# A Binder Walks Along a Methyl-Accepting Transducer Domain

The target is a methyl-accepting transducer domain-containing protein, possibly shown here as just one of its domains.

Target sequence: MRNMNVGVKVARQVRTAEHAIDQAMIEVCKLIQTALEGRLEARLAAEVGQTALEDIVTGLNRLATVRAAVAAGHAGLSTVADNHAIGWRLDGMSENKNILQASSSASSGVLHLAA

Starting binder, 66 residues: SESDQEVAEKLAAAIGEILKALRKGEREKAREVKEKAIELAEKAAREGGSLSEVFESQKKVLKLLA

This is the structural model for those sequences.
Amino acid sequence: MRNMNVGVKVARQVRTAEHAIDQAMIEVCKLIQTALEGRLEARLAAEVGQTALEDIVTGLNRLATVRAAVAAGHAGLSTVADNHAIGWRLDGMSENKNILQASSSASSGVLHLAA
Amino acid sequence: SESDQEVAEKLAAAIGEILKALRKGEREKAREVKEKAIELAEKAAREGGSLSEVFESQKKVLKLLA
Repeated sequence: MRNMNVGVKVARQVRTAEHAIDQAMIEVCKLIQTALEGRLEARLAAEVGQTALEDIVTGLNRLATVRAAVAAGHAGLSTVADNHAIGWRLDGMSENKNILQASSSASSGVLHLAA
Repeated sequence: SESDQEVAEKLAAAIGEILKALRKGEREKAREVKEKAIELAEKAAREGGSLSEVFESQKKVLKLLA
């Protein structure tokens, strides 16, 4: 049975989730750009559609917050993988060179969870 | 220095602040926020992190505001 296969699958899925959020932010920015350009092209006053734009921008803000939360979860999952799968991932190699610094292997028990 | 996630949050907040300022007729405030946000977006995009494309997209939005 290959327990480090699970760790690889989780890491791959986290990266997929991060990428999807990044693409969502880009698409929301494109939506805002298209709306602003359309308002200018139609020669509409700046306040036309203002509430809708503010709602969309709130969505962009929340996507950025979601991205930060997923990044924090990514770091936490890396710590869990290190604490429980060190022997399993030796042949799979951790992609994160900072994992040893983020692991609880230090005598003080400090985890350095930065990326 | 700020993480890319912190920069993305700041830029999204700045876009919202500019829209609010424009709704209130506070054009000078909107311009000040815009200028600072564009500088931040340009610096962050140049540093080549995983969110560089997001920062370029946010910069394009900023340039269309005020």

Everything I describe, structures and outcomes alike, was computed by a prediction model rather than measured, and real binding may differ.

## Helix 1 and the face of helix 3

The first variant carried two swaps, E9D in the binder's helix 1 and L64I near the end of its helix 3. Scoring the pair suggested far poorer predicted binding to the target, so the starting design stayed the best so far. E9 had lain against the target's A64 and T65 and hydrogen-bonded to T65; D9 kept only A64. L64 had covered the target's Q33, L36 and E37, and I64 lost Q33. Aspartate's shorter side chain may have reached less of the target, though the two swaps can't be separated.

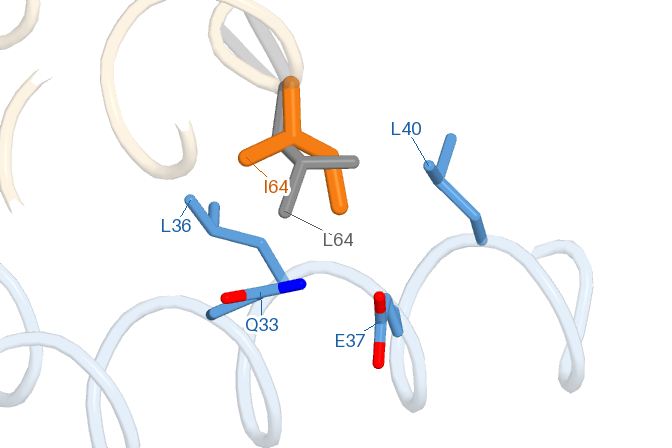
Close-up of L64I near target residues Q33, L36 and E37, with the old side chain gray, the new one orange and the target's residues blue. These views use one predicted model apiece and draw its polar contacts as dashes; the text follows the consensus of the predictions, so the two can differ.

Next came I15T, midway along helix 1, together with S57V on helix 3. Introduced into this binder, the two swaps were predicted to impair binding badly, and the starting design was kept. T15 still touched the target's V57, as I15 had. At position 57, serine had sat against I26 and C29, with its backbone hydrogen-bonded to Q33; valine held C29, picked up K30, and lost both I26 and that bond. Threonine is more polar than isoleucine, which may have suited V57 less well, but either swap could have done the damage.

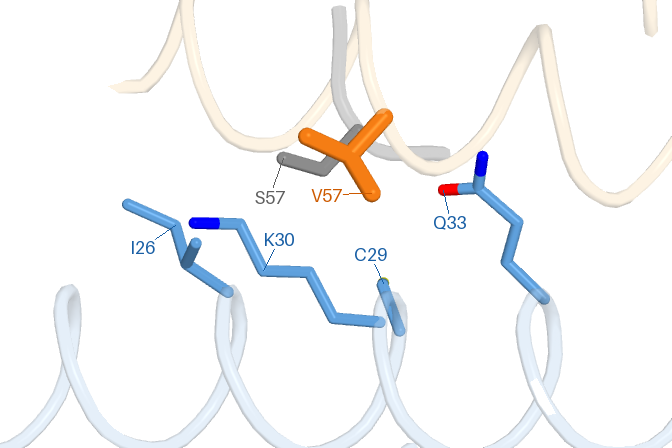
Close-up of S57V with target residues I26, C29, K30 and Q33.

The third variant joined A13V, I15T and R23E, all on helix 1. Benchmarked against the best design so far, it ranked lower for predicted binding, and it was dropped. V13 brushed the target's N61 just as A13 had, and T15 again held V57. The contacts changed most at position 23. R23 had formed a salt bridge with the target's E54, while E23 leaned on Q50 and put a second negative charge near E54. Repulsion between those like charges probably hurt, though the other swaps may share the blame.

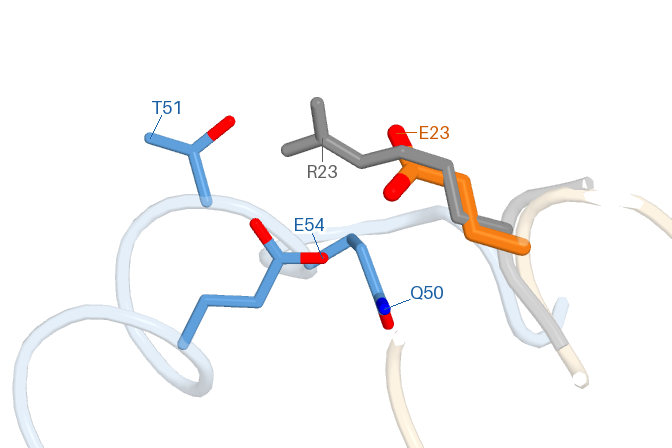
Close-up of R23E with target residues Q50, T51 and E54.

## From position 5 across to helix 3

Then came Q5N at the start of helix 1, K20T further along it, and V54A on helix 3. This variant was scored against the best design so far, and its predicted binding was judged far worse, so nothing was carried forward. N5 gained a hydrogen bond to the target's R67 but lost touch with A71. T20 grazed Q50 where K20 had grazed E54. V54 had filled a spot against D22, M25 and I26, and A54 only skimmed I26. The small alanine may have left that spot underfilled, though three swaps moved together.

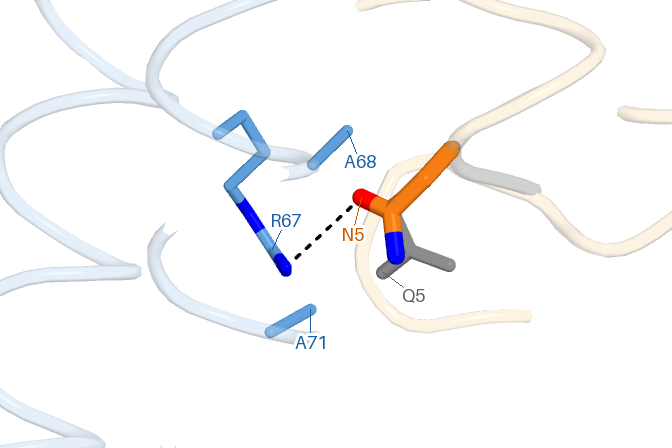
Close-up of Q5N with target residues R67, A68 and A71.

The following variant made one swap, Q5P, at that same early position in helix 1. In the model, it bound the target more strongly than the best design so far, and it became the new best. Proline rested on the same three target residues as glutamine had, R67, A68 and A71, while the binder's L51, in the loop before helix 3, also came to touch R67. Proline is less polar than glutamine, which may suit the two alanines better. With only one swap made, the predicted gain belongs to Q5P.

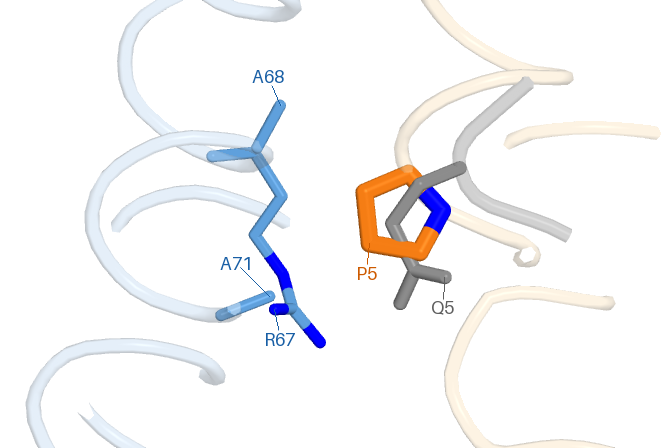
Close-up of Q5P with target residues R67, A68 and A71.

A13L, on helix 1, was also tried alone. Scoring it suggested essentially unchanged predicted binding to the target, so the design with P5 remained the best so far. A13 had only skimmed the target's N61, whereas L13's backbone hydrogen-bonded to it. The larger side chain itself found no new partner on the target, which may be why the extra bulk brought no predicted benefit.

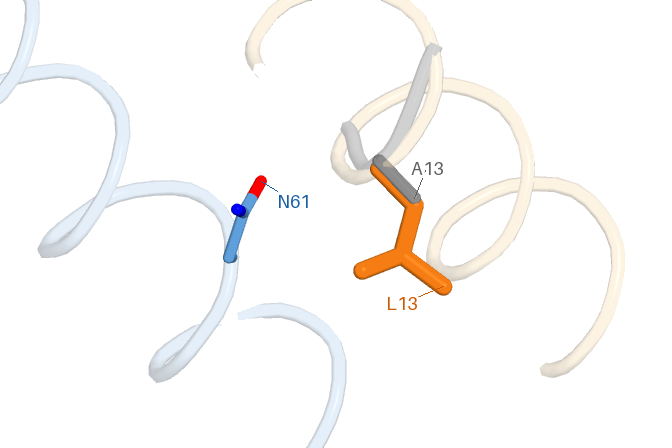
Close-up of A13L with target residue N61.

## Helix 3 and its neighbors

Two adjacent swaps on helix 3 followed, E53S and V54D. Introduced together into this binder, they were predicted to impair binding severely, and they were not kept. E53 had lain along the target's I26, which S53 barely reached. V54 had nestled against D22, M25 and I26; D54 lost M25 and set its negative charge close to the negative charge of D22. That repulsion is a likely part of the trouble, although E53S changed at the same time. L51 also let go of R67.

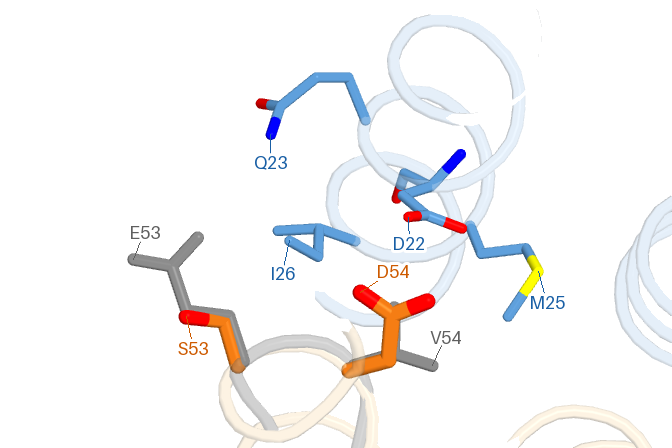
Close-up of V54D and E53S with target residues D22, Q23, M25 and I26.

The next variant combined S50Y in the loop, Q58W on helix 3 and L65E just beyond that helix. Benchmarked against the best design so far, it ranked far lower for predicted binding, and the best design stood. Before the swaps, S50 sat near D22 and R67, Q58 sat near C29 and L60, and L65 rested on L36. Afterward the model couldn't settle on how the binder sat against the target, so there were no new contacts to trust. They can't tell us which swap was responsible.

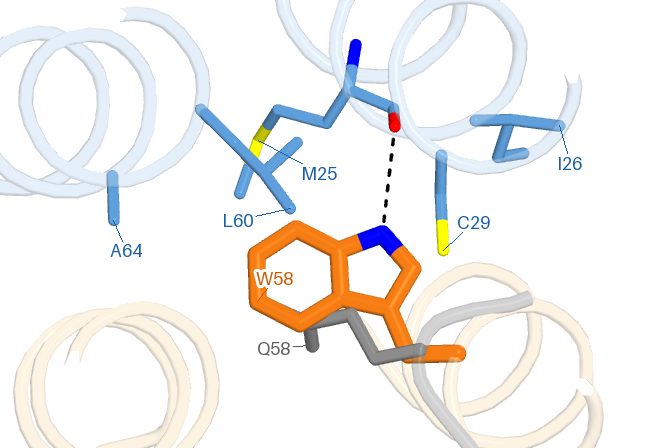
Close-up of Q58W with target residues M25, I26, C29, L60 and A64.

P5S on helix 1 was then paired with L64F on helix 3. The variant was scored against the best design so far, and its predicted binding was judged worse; P5 and L64 stayed. S5 kept R67 and A68 but lost A71. F64 held L36 and E37 but lost Q33, and neighboring S57, K60 and V61 lost their contacts with Q33 too, although Q58 gained one with C29. Serine is smaller and more polar than proline, a plausible drawback beside alanines, but the shifts on helix 3 may have mattered just as much.

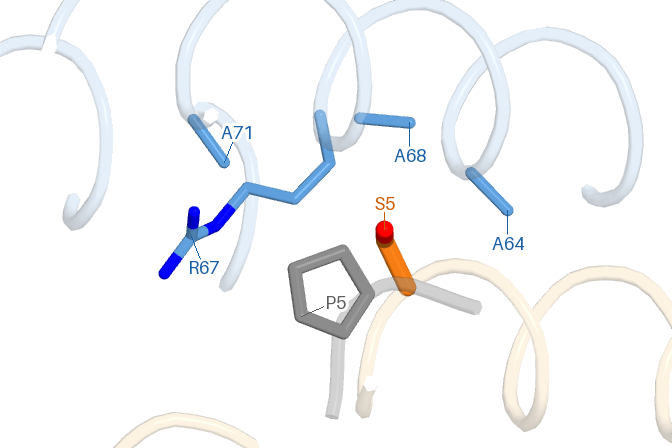
Close-up of P5S with target residues A64, R67, A68 and A71.

Next, E9Q on helix 1 was tried with L65F, after helix 3. In the model, this variant bound the target about as strongly as the best design so far, which was therefore left unchanged. Q9 repeated everything E9 had done, lying on A64 and T65 and hydrogen-bonding to T65. F65 rested on L36, as L65 had. Glutamine is close to glutamate in size and lacks only the charge, so that charge probably counted for little here.

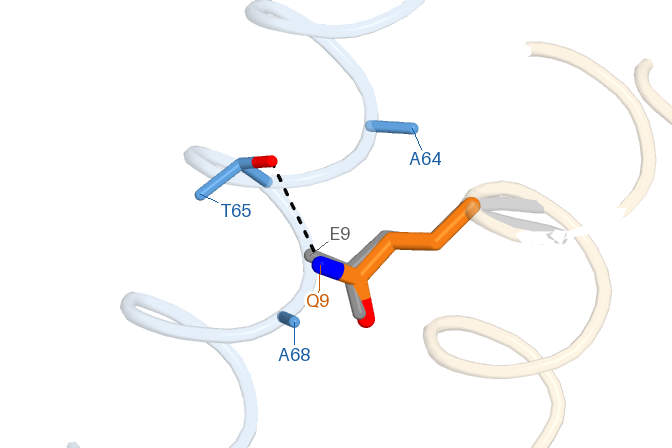
Close-up of E9Q with target residues A64, T65 and A68.

Three helix 3 swaps came next: E53Q, S57Y and Q58E. Scoring them together suggested roughly unchanged predicted binding to the target, and none was carried forward. Q53 kept its place on I26, and E58 still grazed C29 and L60. Y57 gave up the backbone hydrogen bond to Q33 but spread over I26, C29 and K30, while V61 lost Q33. The tyrosine's larger surface may have made up for what was lost, though compensation among the three swaps can't be ruled out.

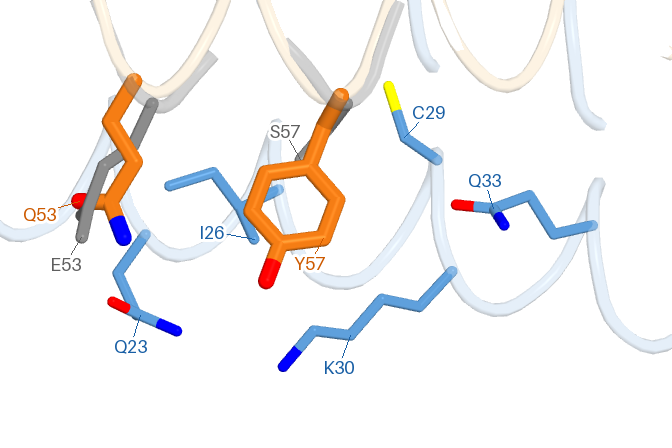
Close-up of S57Y and E53Q with target residues Q23, I26, C29, K30 and Q33.

## Helix 1 and the loop before helix 3

Back on helix 1, E9M was combined with G16S. Introduced into this binder, the pair was predicted to improve binding, and both swaps were carried into the new best design. M9 gave up E9's hydrogen bond to T65, but kept A64 and T65 and added A68. S16 stayed near V57 and came near N61 as well, while the backbones of A12 and A13 now hydrogen-bonded to N61. Methionine's long, nonpolar side chain probably suits the alanines, though G16S may have contributed.

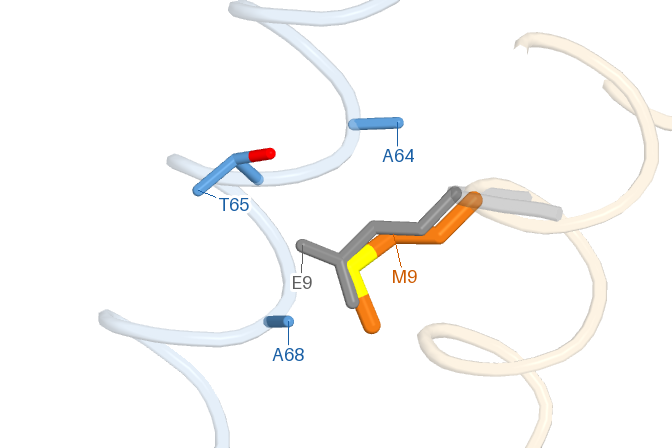
Close-up of E9M with target residues A64, T65 and A68.

Two aromatic swaps followed, L51F in the loop and E53W at the start of helix 3. Benchmarked against the best design so far, the variant ranked far lower for predicted binding and was set aside. F51 held D22 and R67 just as L51 had. W53, however, barely met I26, which E53 had covered, and the backbone bonds from A12 and A13 to N61 disappeared. Tryptophan may simply have been too bulky for its place, but L51F can't be cleared on this evidence.

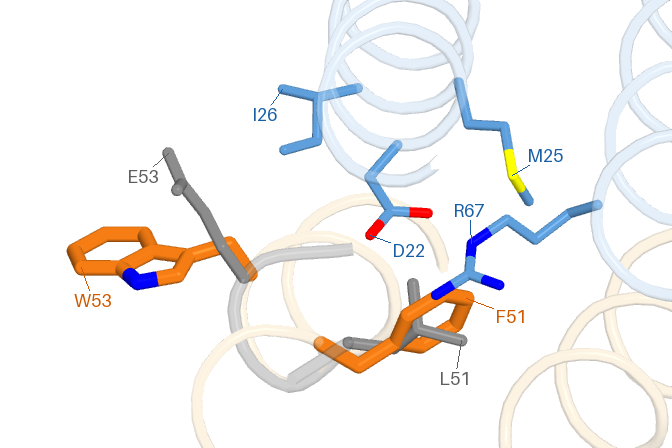
Close-up of L51F and E53W with target residues D22, M25, I26 and R67.

Then came I15M on helix 1, E47K on helix 2 and L51Q in the loop. This variant was scored against the best design so far, and its predicted binding was judged better, so all three swaps were carried forward. M15 moved from V57 to the target's L60. Position 47 had no steady contact before or after. Q51 kept D22 and R67 and gained a hydrogen bond to D22, while S16 gained one to N61 and S57 met I26 again. A polar glutamine probably suits charged D22 better than leucine did, but the gain belongs to the set.

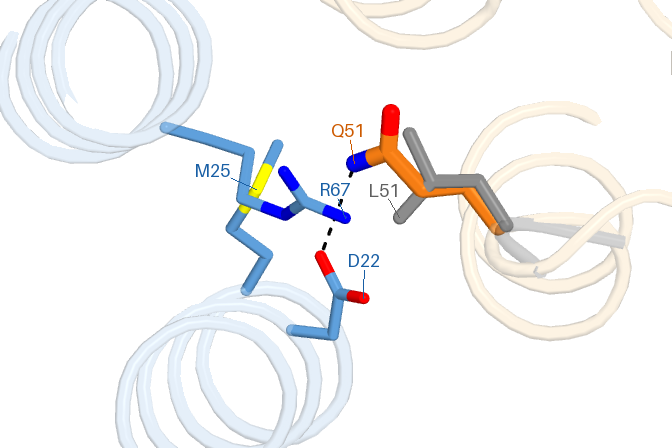
Close-up of L51Q with target residues D22, M25 and R67.

The next variant put three swaps on helix 1: P5Q, M9Q and L19A. In the model, it bound the target less strongly than the best design so far, and P5, M9 and L19 were retained. Q5 touched R67, A68 and A71, one residue more than P5 had. Q9 kept only A64, losing T65 and A68. A19 kept E54 but lost V57 and the backbone hydrogen bond to Q50. Swapping nonpolar side chains for polar or smaller ones probably weakened this face, without showing which loss weighed most.

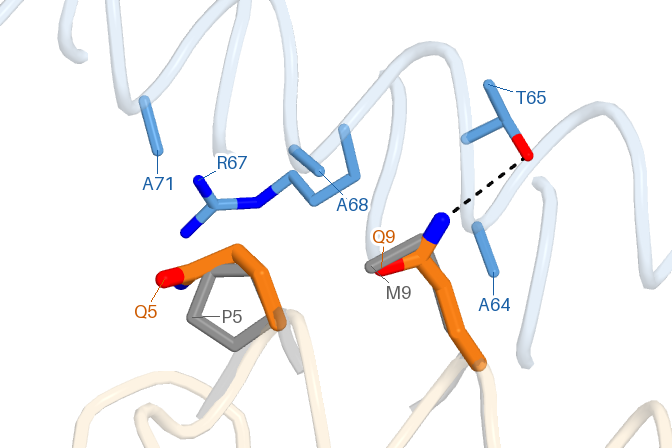
Close-up of M9Q and P5Q with target residues A64, T65, R67, A68 and A71.

## Helix 3 and the edges of the binder

S57A, on helix 3, was tested by itself. Scoring it suggested about the same predicted binding to the target, so S57 stayed. Alanine still rested on I26 and C29, but the backbone hydrogen bond to Q33 was gone, and V61 lost Q33 as well; L19 gained L53. Serine and alanine are similar in size, which may explain why so little changed, and the bond to Q33 seems to have mattered less than one might expect.

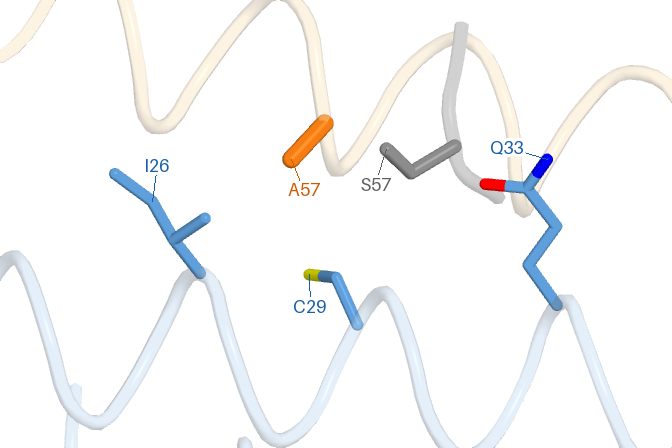
Close-up of S57A with target residues I26, C29 and Q33.

K36R on helix 2 was then paired with S50E in the loop. Introduced into this binder, the two swaps were predicted to have almost no effect on binding, and they were not adopted. Position 36 had no steady contact with the target either way. S50 had only hovered near D22 and R67, while E50 formed a salt bridge with R67 but also sat close to the target's negatively charged E18. The attraction and the repulsion may roughly have canceled.

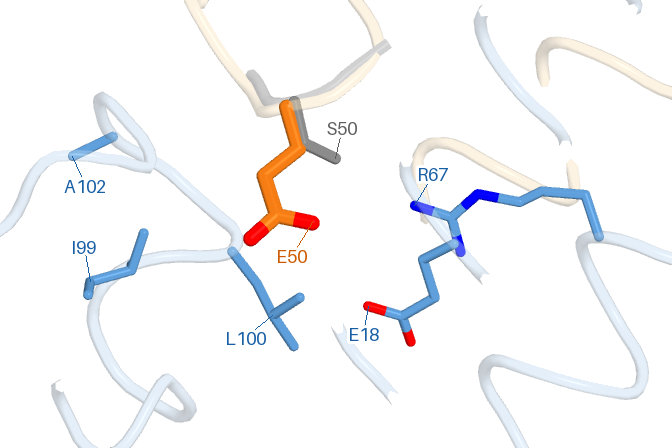
Close-up of S50E with target residues E18, R67, I99, L100 and A102.

The last variant was S3T, in the loop ahead of helix 1. Benchmarked against the best design so far, it ranked about equally for predicted binding, and S3 was kept. Neither serine nor threonine had a steady contact with the target, so a small change in size there probably had little to act on.

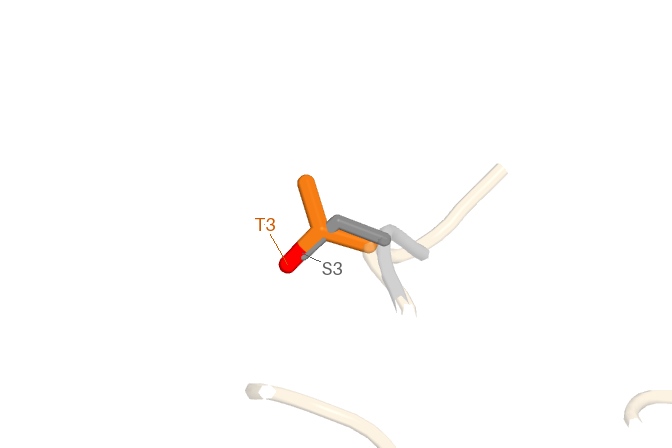
Close-up of S3T, with no target residue close enough to be drawn.

The best design overall was therefore the one carrying Q5P, E9M, I15M, G16S, E47K and L51Q, predicted to bind far better than the start.

Final binder: SESDPEVAMKLAAAMSEILKALRKGEREKAREVKEKAIELAEKAARKGGSQSEVFESQKKVLKLLA

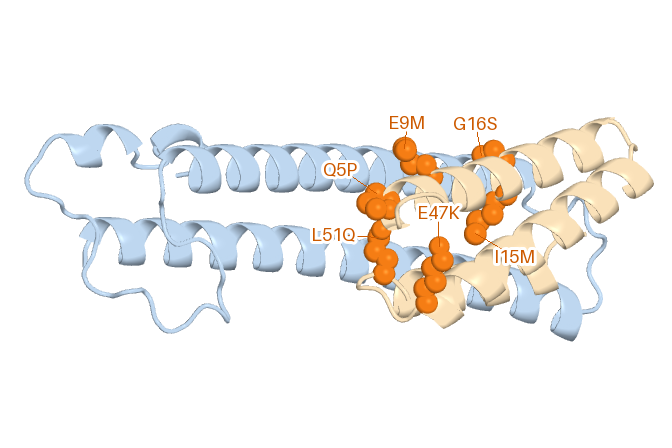
The whole final complex, with the target pale blue, the binder pale orange and the side chains that differ from the start as orange spheres.

## What this target wants from a binder

The predictions favored a binder that lays helix 1 and helix 3 against the target's helices, with the loop before helix 3 helping at one edge. On helix 1, position 5 favored proline beside A68 and A71; that swap was tested alone, and the variants that brought in asparagine, serine or glutamine there all ranked lower, each alongside other changes. Position 9 favored a long, nonpolar methionine near A64 and A68, with glutamine a fair stand-in for glutamate but not clearly for methionine. Position 15 appeared in a better-ranked set as methionine and in two poorer ones as threonine, so a nonpolar side chain is the safer choice. Leucine at 19 and arginine at 23, facing E54, also look worth keeping.

In the loop, glutamine at 51 suits D22, though its support comes from a combined variant. On helix 3, valine at 54 looks worth keeping against D22, M25 and I26, since the sets with alanine or aspartate fell far behind. Leucine at 64 is the cautious choice, as isoleucine and phenylalanine both came in poorer sets. Position 57 is more forgiving: alanine did about as well as serine.

What the predictions advise against is negative charge facing D22 or E54, shrinking the nonpolar contacts, and forcing in bulky aromatics without checking the fit, as the sets with tryptophan at 53 or 58 fared very poorly. Tyrosine at 57 and phenylalanine at 65 were tolerated within their sets, so aromatics aren't ruled out everywhere. Positions that don't touch the target, such as 3, offered little to gain.